The target is the bacterial addiction module toxin RelE.

Target sequence: MNHKADPPRRYRIHPSNRYERDIGKLKKSGANLQKLEWVIDALVAGKVLPDRYKDHELRGILKGIRECHIAPDWLLMYRKDNQKLILLLVRTGSHRDVLGIE

Starting minibinder: NMTVEERVERLKRRLRALGLRPGLAEYAEIAMFAYRMSEADEDRRLTRIERYLDRLERSGGRATDEEVEAAFARELEAVLAESAAQ

Backbone model:
């Protein structure tokens, strides 16, 4: 029954250059990217993330960017363009690496 | 000839010198890379922001958080409009 009720939205992924460098760093550290890939797949399908991911829109200079928590110290920052159906992957990694603290 | 990374690090130091809310410089860097644009457009955006800071510093180096945020939004819109006109 639910097979034909799938959401109509499917986003095209566009990683930023900075995101690609972030991914390279995570791979070199041996991070298991499966949790990140699951979240990205859900976002591509237009699904609402479960509450544990703490997905929310940022404010101020980052307005329009959303942030969620892949793990306690693992952020994903992304932006959706709902007119063009683009999922821009902005940054991913620790709070320190993504937010520039330290 | 500074790299983009060196220009961004210098820009962050200039923003920190304004005494604005903590973390604004880091958030400004994130905002600058949250749009898909060509290297030429990135250079134009950086140049526009650098010129804004040049003017601000010449006039006494004072701005509110909101003024800086508005300036970043304005310069992004200008670059996007110029890109669309080509």
């Amino acid at each position: 029954m639910n097979h034909k009720a799938d959401p109509p939205r499917r986003y095209r992924i566009h990683p930023s250059n900075r995101y690609e460098r972030d991914i390279g760093k995570l791979k070199k550290s041996g991070a298991n990217l499966q949790k990140l890939e699951w979240v990205i797949d859900a976002l591509v399908a237009g699904k609402v993330l479960p509450d544990r991911y703490k997905d929310h829109e940022l404010r101020g200079i980052l307005k329009g960017i959303r942030e969620c928590h892949i793990a306690p110290d693992w952020l994903l920052m992304y932006r959706k363009d709902n007119q063009k159906l683009i999922l821009l992957l902005v940054r991913t990694g620790s709070h320190r690496d993504v937010l520039g603290i330290e | 000839n500074m790299t983009v990374e060196e220009r961004v690090e210098r820009l962050k130091r200039r923003l920190r010198a304004l005494g604005l809310r903590p973390g604004l410089a880091e958030y400004a860097e994130i905002a600058m890379f949250a749009y898909r644009m060509s290297e030429a457009d990135e250079d134009r955006r950086l140049t526009r922001i650098e010129r804004y800071l040049d003017r601000l510093e010449r006039s006494g180096g004072r701005a509110t958080d909101e003024e800086v945020e508005a300036a970043f939004a304005r310069e992004l819109e200008a670059v996007l409009a110029e890109s669309a006109a080509q």

All structures and binding outcomes here are computed, not measured.

## Step 1: F33L and Y35Q

Relative to the starting design, F33L with Y35Q leaves the predicted interaction about as strong. Binder Phe33 only grazes the target, whereas Leu33 rests against target Arg18, Val90 and Arg91. Binder Gln35, however, gives up most of the tyrosine's contact with target Arg79. Gain and loss may cancel, and the start remains the current lead.

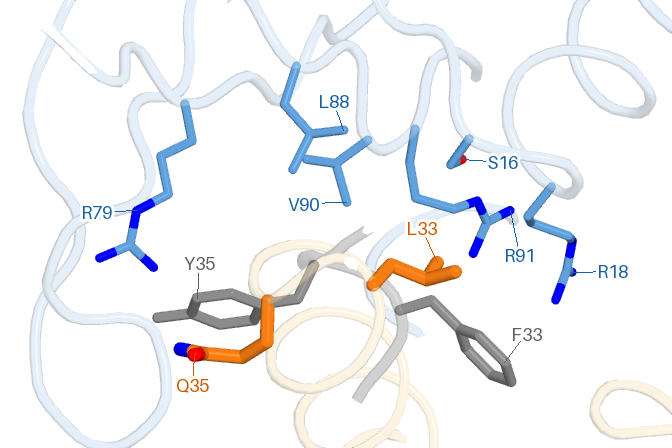
F33L and Y35Q near target Arg18, Arg79 and Val90, with old side chains gray, new ones orange and target residues blue. Dashes in these pictures mark polar contacts in a single prediction; the text counts only contacts that most of the models share.

## Step 2: L24N, Y35N and E69A

For L24N, Y35N and E69A together, the predicted binding verdict is unfavorable. In the current lead, Tyr35 lies against target Arg79 and Glu69 against target Ile61, while Leu24 has no steady partner. Shortening the contacting side chains could cost packing, but the variant cannot be placed reliably.

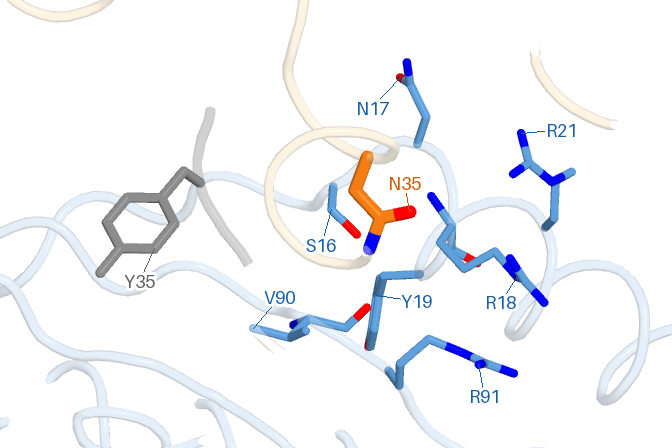
Y35N overlaid on the earlier pose, with target Arg18, Tyr19 and Val90.

## Step 3: R21P

The binder carrying R21P underperforms the current lead in modelled binding. Binder Arg21 sits in a loop without a lasting target contact, and the variant's placement is uncertain, so contacts offer no explanation. Proline may restrict the loop leading into helix 2.

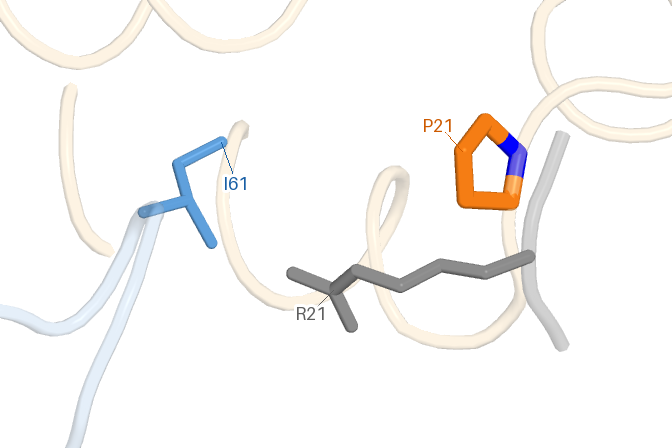
R21P overlaid on the earlier pose, with target Ile61.

## Step 4: I30Y

Given I30Y, predicted binding drops. Binder Ile30, on helix 2, nestles against target Leu62, Met77 and Val98. No dependable arrangement emerges with tyrosine, whose large ring and polar hydroxyl probably suit this hydrophobic patch poorly.

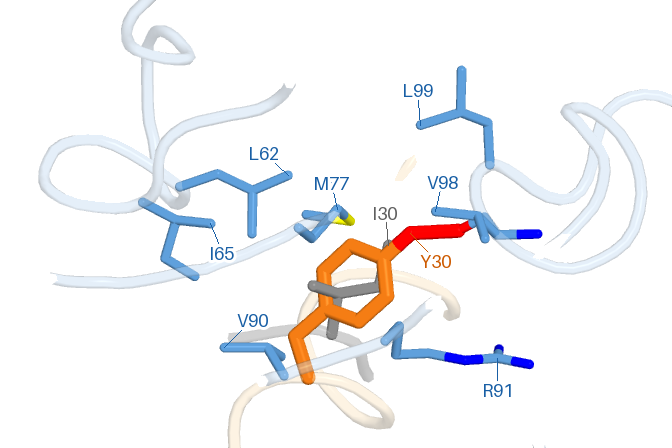
I30Y among target Leu62, Met77 and Val98.

## Step 5: E26N

The E26N variant, built from the current lead, is predicted to be much the stronger binder. Binder Glu26 lies against target Leu99 and Gly100; Asn26 hydrogen-bonds to the Leu99 backbone. An amide can donate a hydrogen bond where a carboxylate cannot, which may explain the gain. The binder also shifts, bringing its Phe33 against target Arg18. E26N is carried forward.

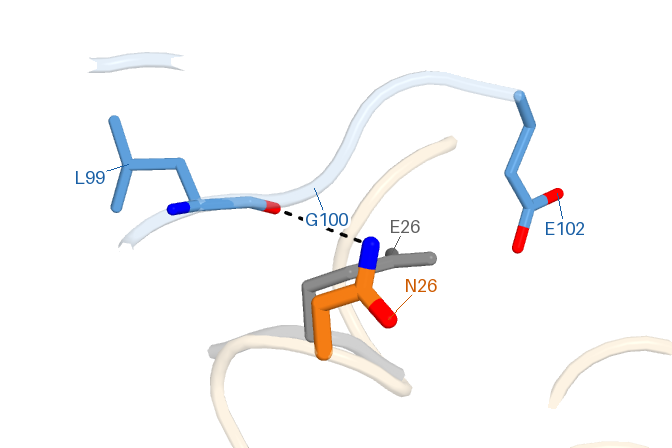
E26N beside target Leu99, Gly100 and Glu102.

## Step 6: F33D, A34G and L76F

Owing to F33D, A34G and L76F, the modelled complex weakens greatly. Binder Asp33 hardly reaches target Arg18, and binder Gly34 loses alanine's packing against target Val90, although its backbone bonds to target Arg79. Binder Phe76 gains contact with target Ile61. Lost packing and glycine's tendency to loosen helices are plausible causes, but the swaps cannot be separated.

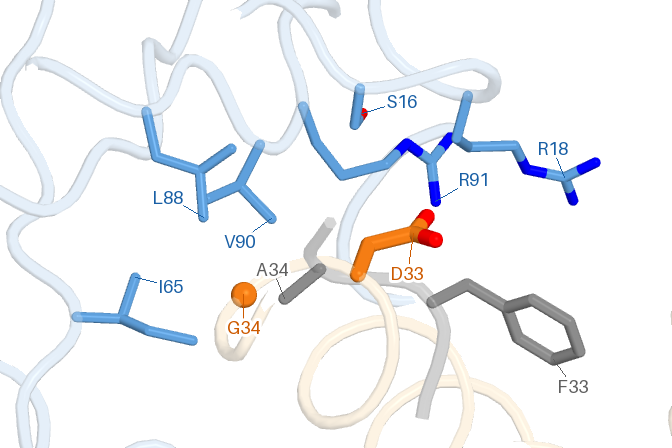
A34G and F33D near target Arg18, Ile65 and Val90.

## Step 7: E29L

Relative to the current lead, E29L makes the predicted interaction far weaker. Binder Glu29 forms a salt bridge with target Arg18, which leucine cannot do, and the variant finds no convincing placement. This suggests that the arginine needs an acidic partner nearby.

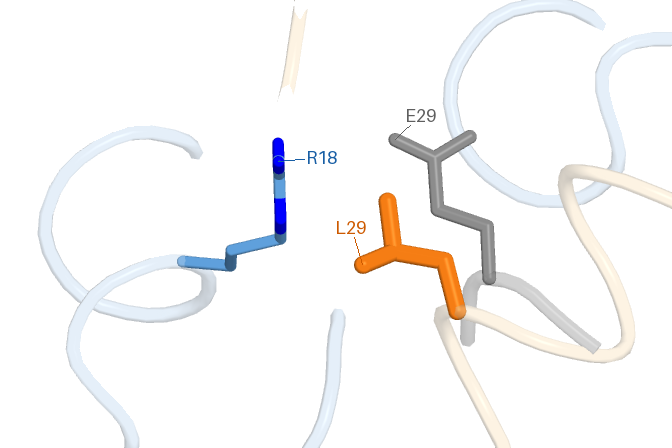
E29L beside target Arg18.

## Step 8: E29L and Y35N

For E29L with Y35N, the computed verdict is strongly unfavorable. The swaps remove both the acid facing target Arg18 and the ring lying against target Arg79 and Leu88, and the bound arrangement is again uncertain. Since E29L alone is so costly, this says little about Y35N.

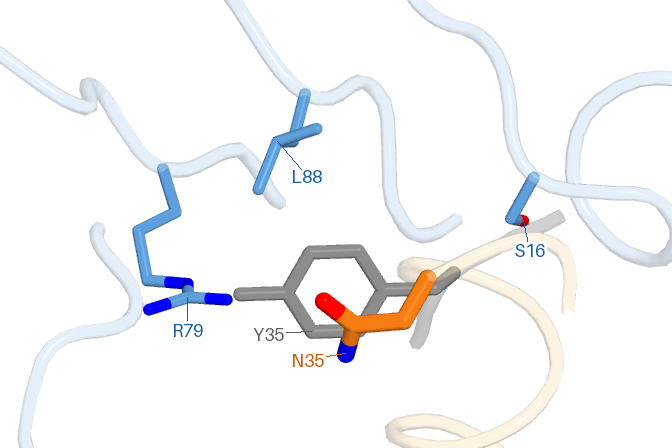
Y35N overlaid on the earlier pose, with target Ser16, Arg79 and Leu88.

## Step 9: E29L, F33D and R45F

Carrying E29L, F33D and R45F, the binder far outperforms the current lead in predicted binding. Binder Asp33 takes over the salt bridge to target Arg18, while binder Leu29, one helical turn away, leans on the same arginine. Binder Phe45, replacing a non-contacting arginine in helix 3, only brushes target Ile61.

The binder resettles: its Glu5 also pairs with target Arg18, its Ala34 backbone bonds to target Arg79, and its Arg36 bonds to target His14. E29L and F33D each appeared in losing variants, so a reasonable inference is that they work together by relocating the charge, though a contribution from R45F cannot be excluded. All three swaps are kept.

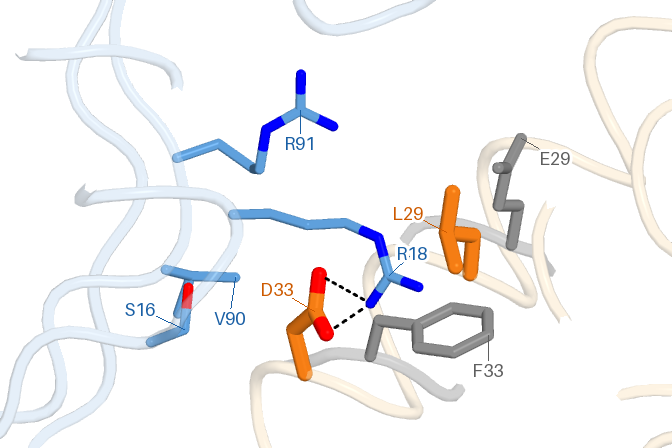
F33D and E29L near target Ser16, Arg18, Val90 and Arg91.

## Step 10: L76P

With L76P, expected binding drops sharply. Either residue at binder position 76 only skims target Ile61, but binder Glu69 loses its packing and hydrogen bond to that residue. Proline lacks the backbone NH that a helix relies on, so it probably distorts helix 4, which holds both positions.

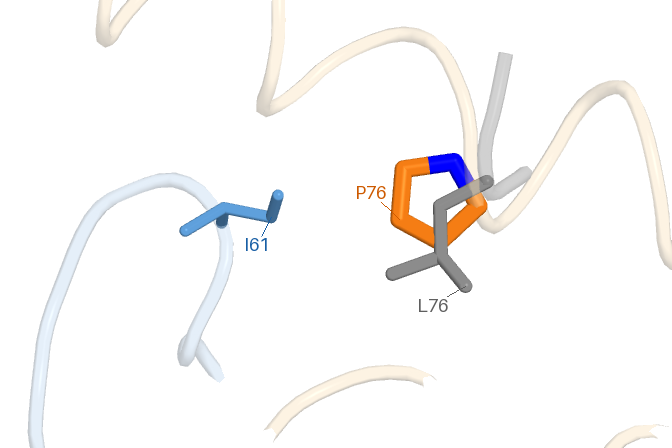
L76P near target Ile61.

## Step 11: Y27R

Built from the current lead, the Y27R variant is predicted to bind about equally well. Binder Tyr27 covers target Ile61 and Leu62; arginine keeps the Leu62 contact and bonds to the backbone of target Arg59. Elsewhere, binder Asn26 gains a bond to target Val98 while binder Arg36 loses its bond to target His14. The trade appears even, and the swap is not kept.

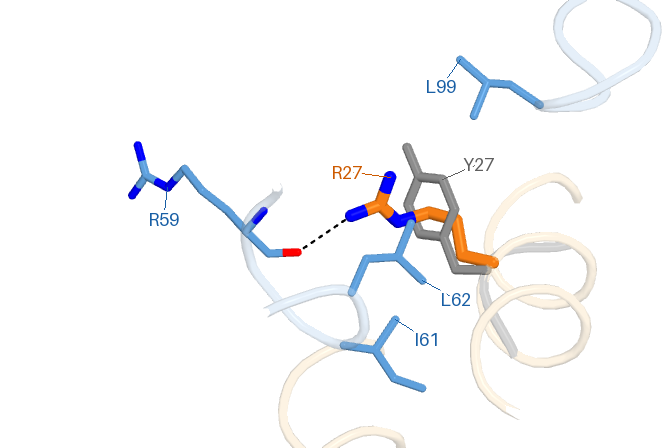
Y27R with target Arg59, Ile61 and Leu62.

## Step 12: V4Q and N26F

With V4Q and N26F, the modelled complex becomes much weaker. Binder Phe26 touches target Leu99 and Gly100, but its ring cannot make asparagine's hydrogen bond. Binder Gln4 loses only a glancing contact with target Arg18. Position 26 is the likelier cause, given step 5, though it is not isolated here.

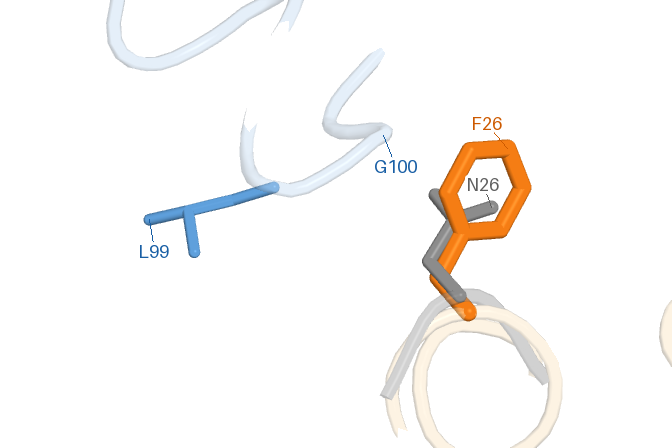
N26F beside target Leu99 and Gly100.

## Step 13: L24N

Compared with the current lead, L24N makes the predicted interaction weaker. Neither residue at binder position 24 steadily touches the target, yet binder Glu69 loses its hold on target Ile61. The effect seems indirect: leucine may help keep the binder's helices aligned.

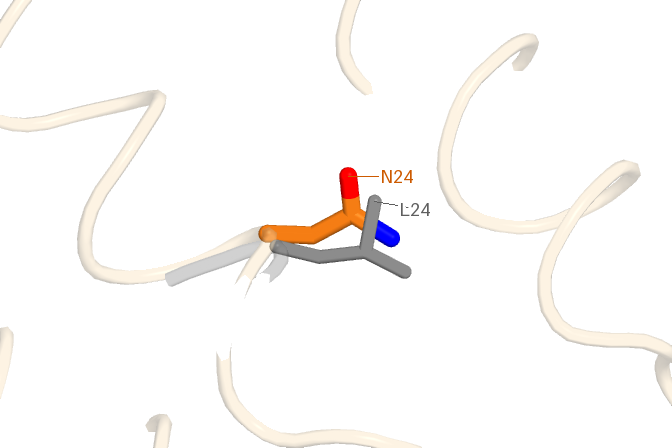
L24N, with no target residue close enough to draw.

## Step 14: L24N, Y27L and S59A

On L24N, Y27L and S59A, the predicted verdict is unfavorable. Binder Leu27 meets target Ile61 and Leu62 as tyrosine does, and binder positions 24 and 59 stay off the interface. Binder Arg36 loses its bond to target His14. L24N, harmful alone, could account for the decline.

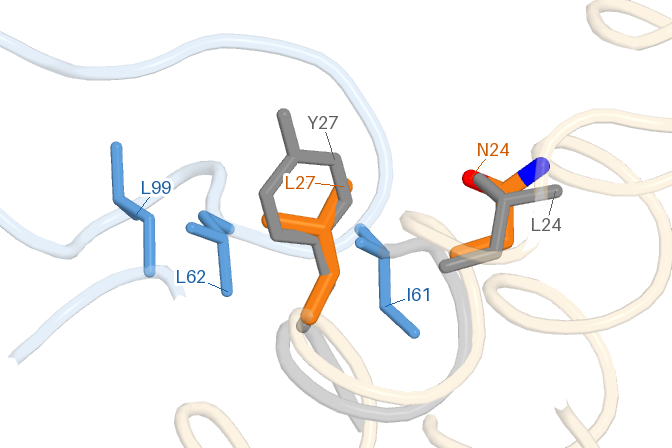
Y27L and L24N, with target Ile61, Leu62 and Leu99.

## Step 15: Y27L and Y35N

The binder bearing Y27L and Y35N outperforms the current lead in computed binding. Binder Leu27 preserves the hydrophobic contact with target Ile61 and Leu62. Binder Tyr35 lies against target Arg79 and bonds to the backbone of target Lys63; Asn35 instead hydrogen-bonds to Arg79.

Binder Ile30 gains contact with target Val98, and binder Ala31 with target Ile61, although binder Asn26 loses its bond to target Leu99. Smaller side chains may let helix 2 seat better. Neither swap is tested alone, and both are carried forward.

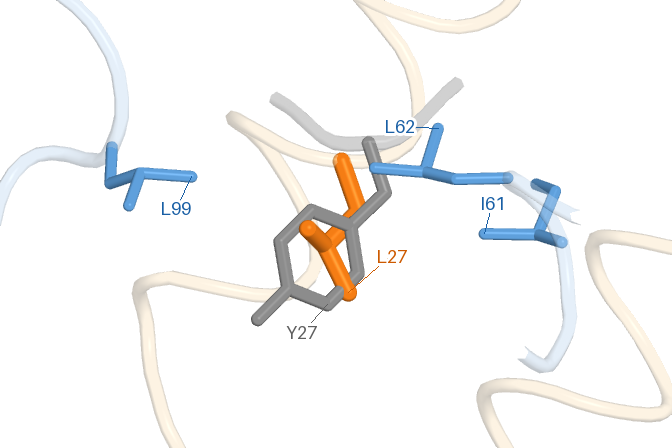
Y27L beside target Ile61, Leu62 and Leu99.

## Step 16: I30K, E69F and L76Q

Given I30K, E69F and L76Q, predicted binding falls steeply, leaving no trustworthy bound structure. Binder Lys30 would bring a charge into the hydrophobic patch around target Met77, and binder Phe69 cannot keep glutamate's bond to the target Ile61 backbone. Binder Leu76 has little target contact to lose. The blame may be shared.

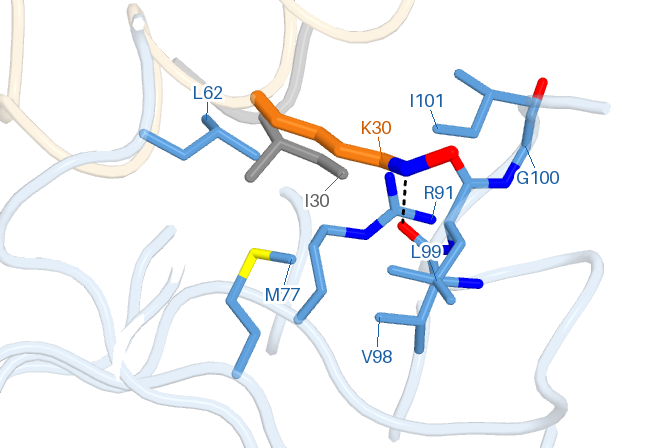
I30K among target Leu62, Met77 and Val98.

## Step 17: V4D, I30F and D33V

The variant adding V4D, I30F and D33V to the current lead is modelled as a far weaker binder, with no reliable placement. Binder Val33 cannot form aspartate's salt bridge with target Arg18, and binder Phe30 may crowd the patch that isoleucine fits. Binder Val4 is peripheral, and its swap's share is unknown.

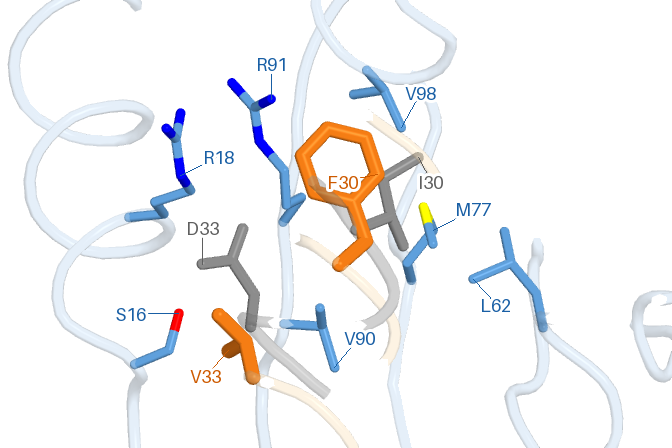
I30F and D33V with target Arg18, Leu62, Met77 and Val98.

## Step 18: L27V and D54A

Owing to L27V and D54A, the predicted complex weakens. The shorter binder Val27 reaches target Leu62 but no longer Ile61, and binder Glu69 loses its bond to that isoleucine's backbone. Binder position 54 makes no steady target contact either way, so lost reach is the more visible explanation.

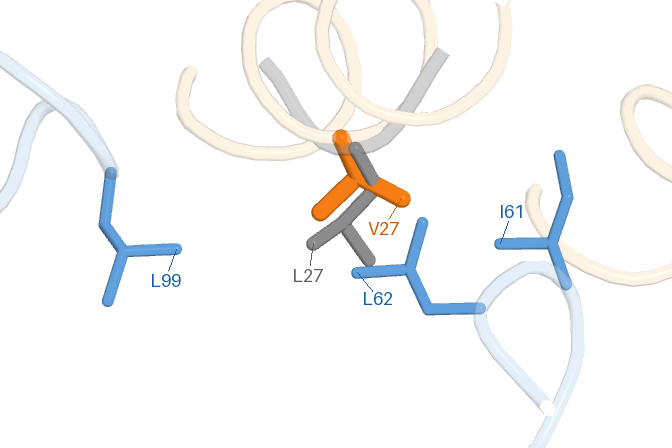
L27V near target Ile61, Leu62 and Leu99.

## Step 19: E69F

Relative to the current lead, E69F makes the computed interaction far weaker. Binder Phe69 rests on target Gly60 and Ile61 but forfeits the hydrogen bond to the Ile61 backbone. Binder Leu27 also parts from target Ile61 and Leu62, and binder Arg36 loses its bond to target His14. The ring apparently unsettles more than it adds.

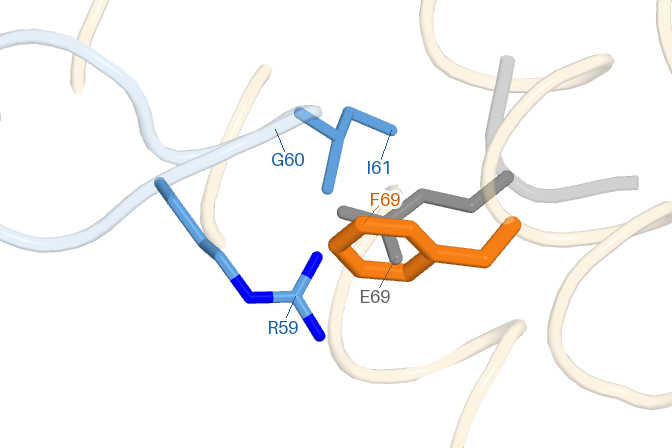
E69F beside target Arg59, Gly60 and Ile61.

## What RelE wants from a binder

The best design is that of step 15, predicted to bind far better than the start. It carries E26N, Y27L, E29L, F33D, Y35N and R45F.

Final sequence: NMTVEERVERLKRRLRALGLRPGLANLALIAMDANRMSEADEDRFLTRIERYLDRLERSGGRATDEEVEAAFARELEAVLAESAAQ

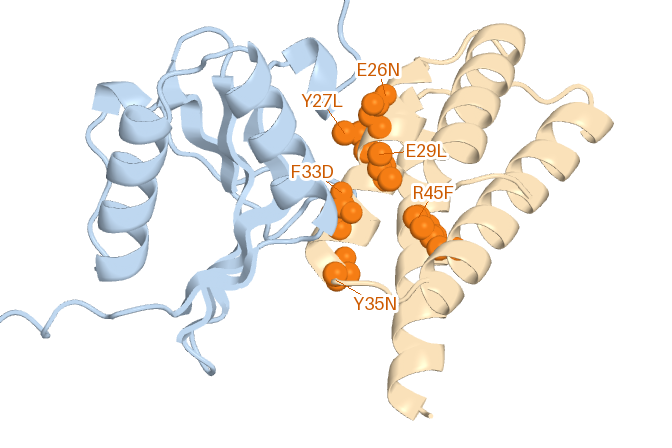
The final complex, with the target pale blue, the binder pale orange and side chains that differ from the start as orange spheres.

The predictions favor an interface carried by binder helix 2, with a closely fitted hydrophobic center: Ile30 against target Leu62, Met77 and Val98; Leu27 and Ala31 against target Ile61; and a small Ala34 against target Ile65 and Val90.

Around that center, they favor an acid facing target Arg18, best supplied here by binder Asp33 beside Leu29 and supported by Glu5. Compact amides suit binder positions 26, next to target Leu99, and 35, bonding to target Arg79. Binder Arg36 and Glu69 add hydrogen bonds to target His14 and the target Ile61 backbone, respectively.

On the binder, the predictions disfavor aromatic rings at 30 or 69, proline at 21 or 76, asparagine at 24, and leaving both 29 and 33 without an acid. Combined swaps also cast doubt on Phe26, Val27, Lys30 and Gly34.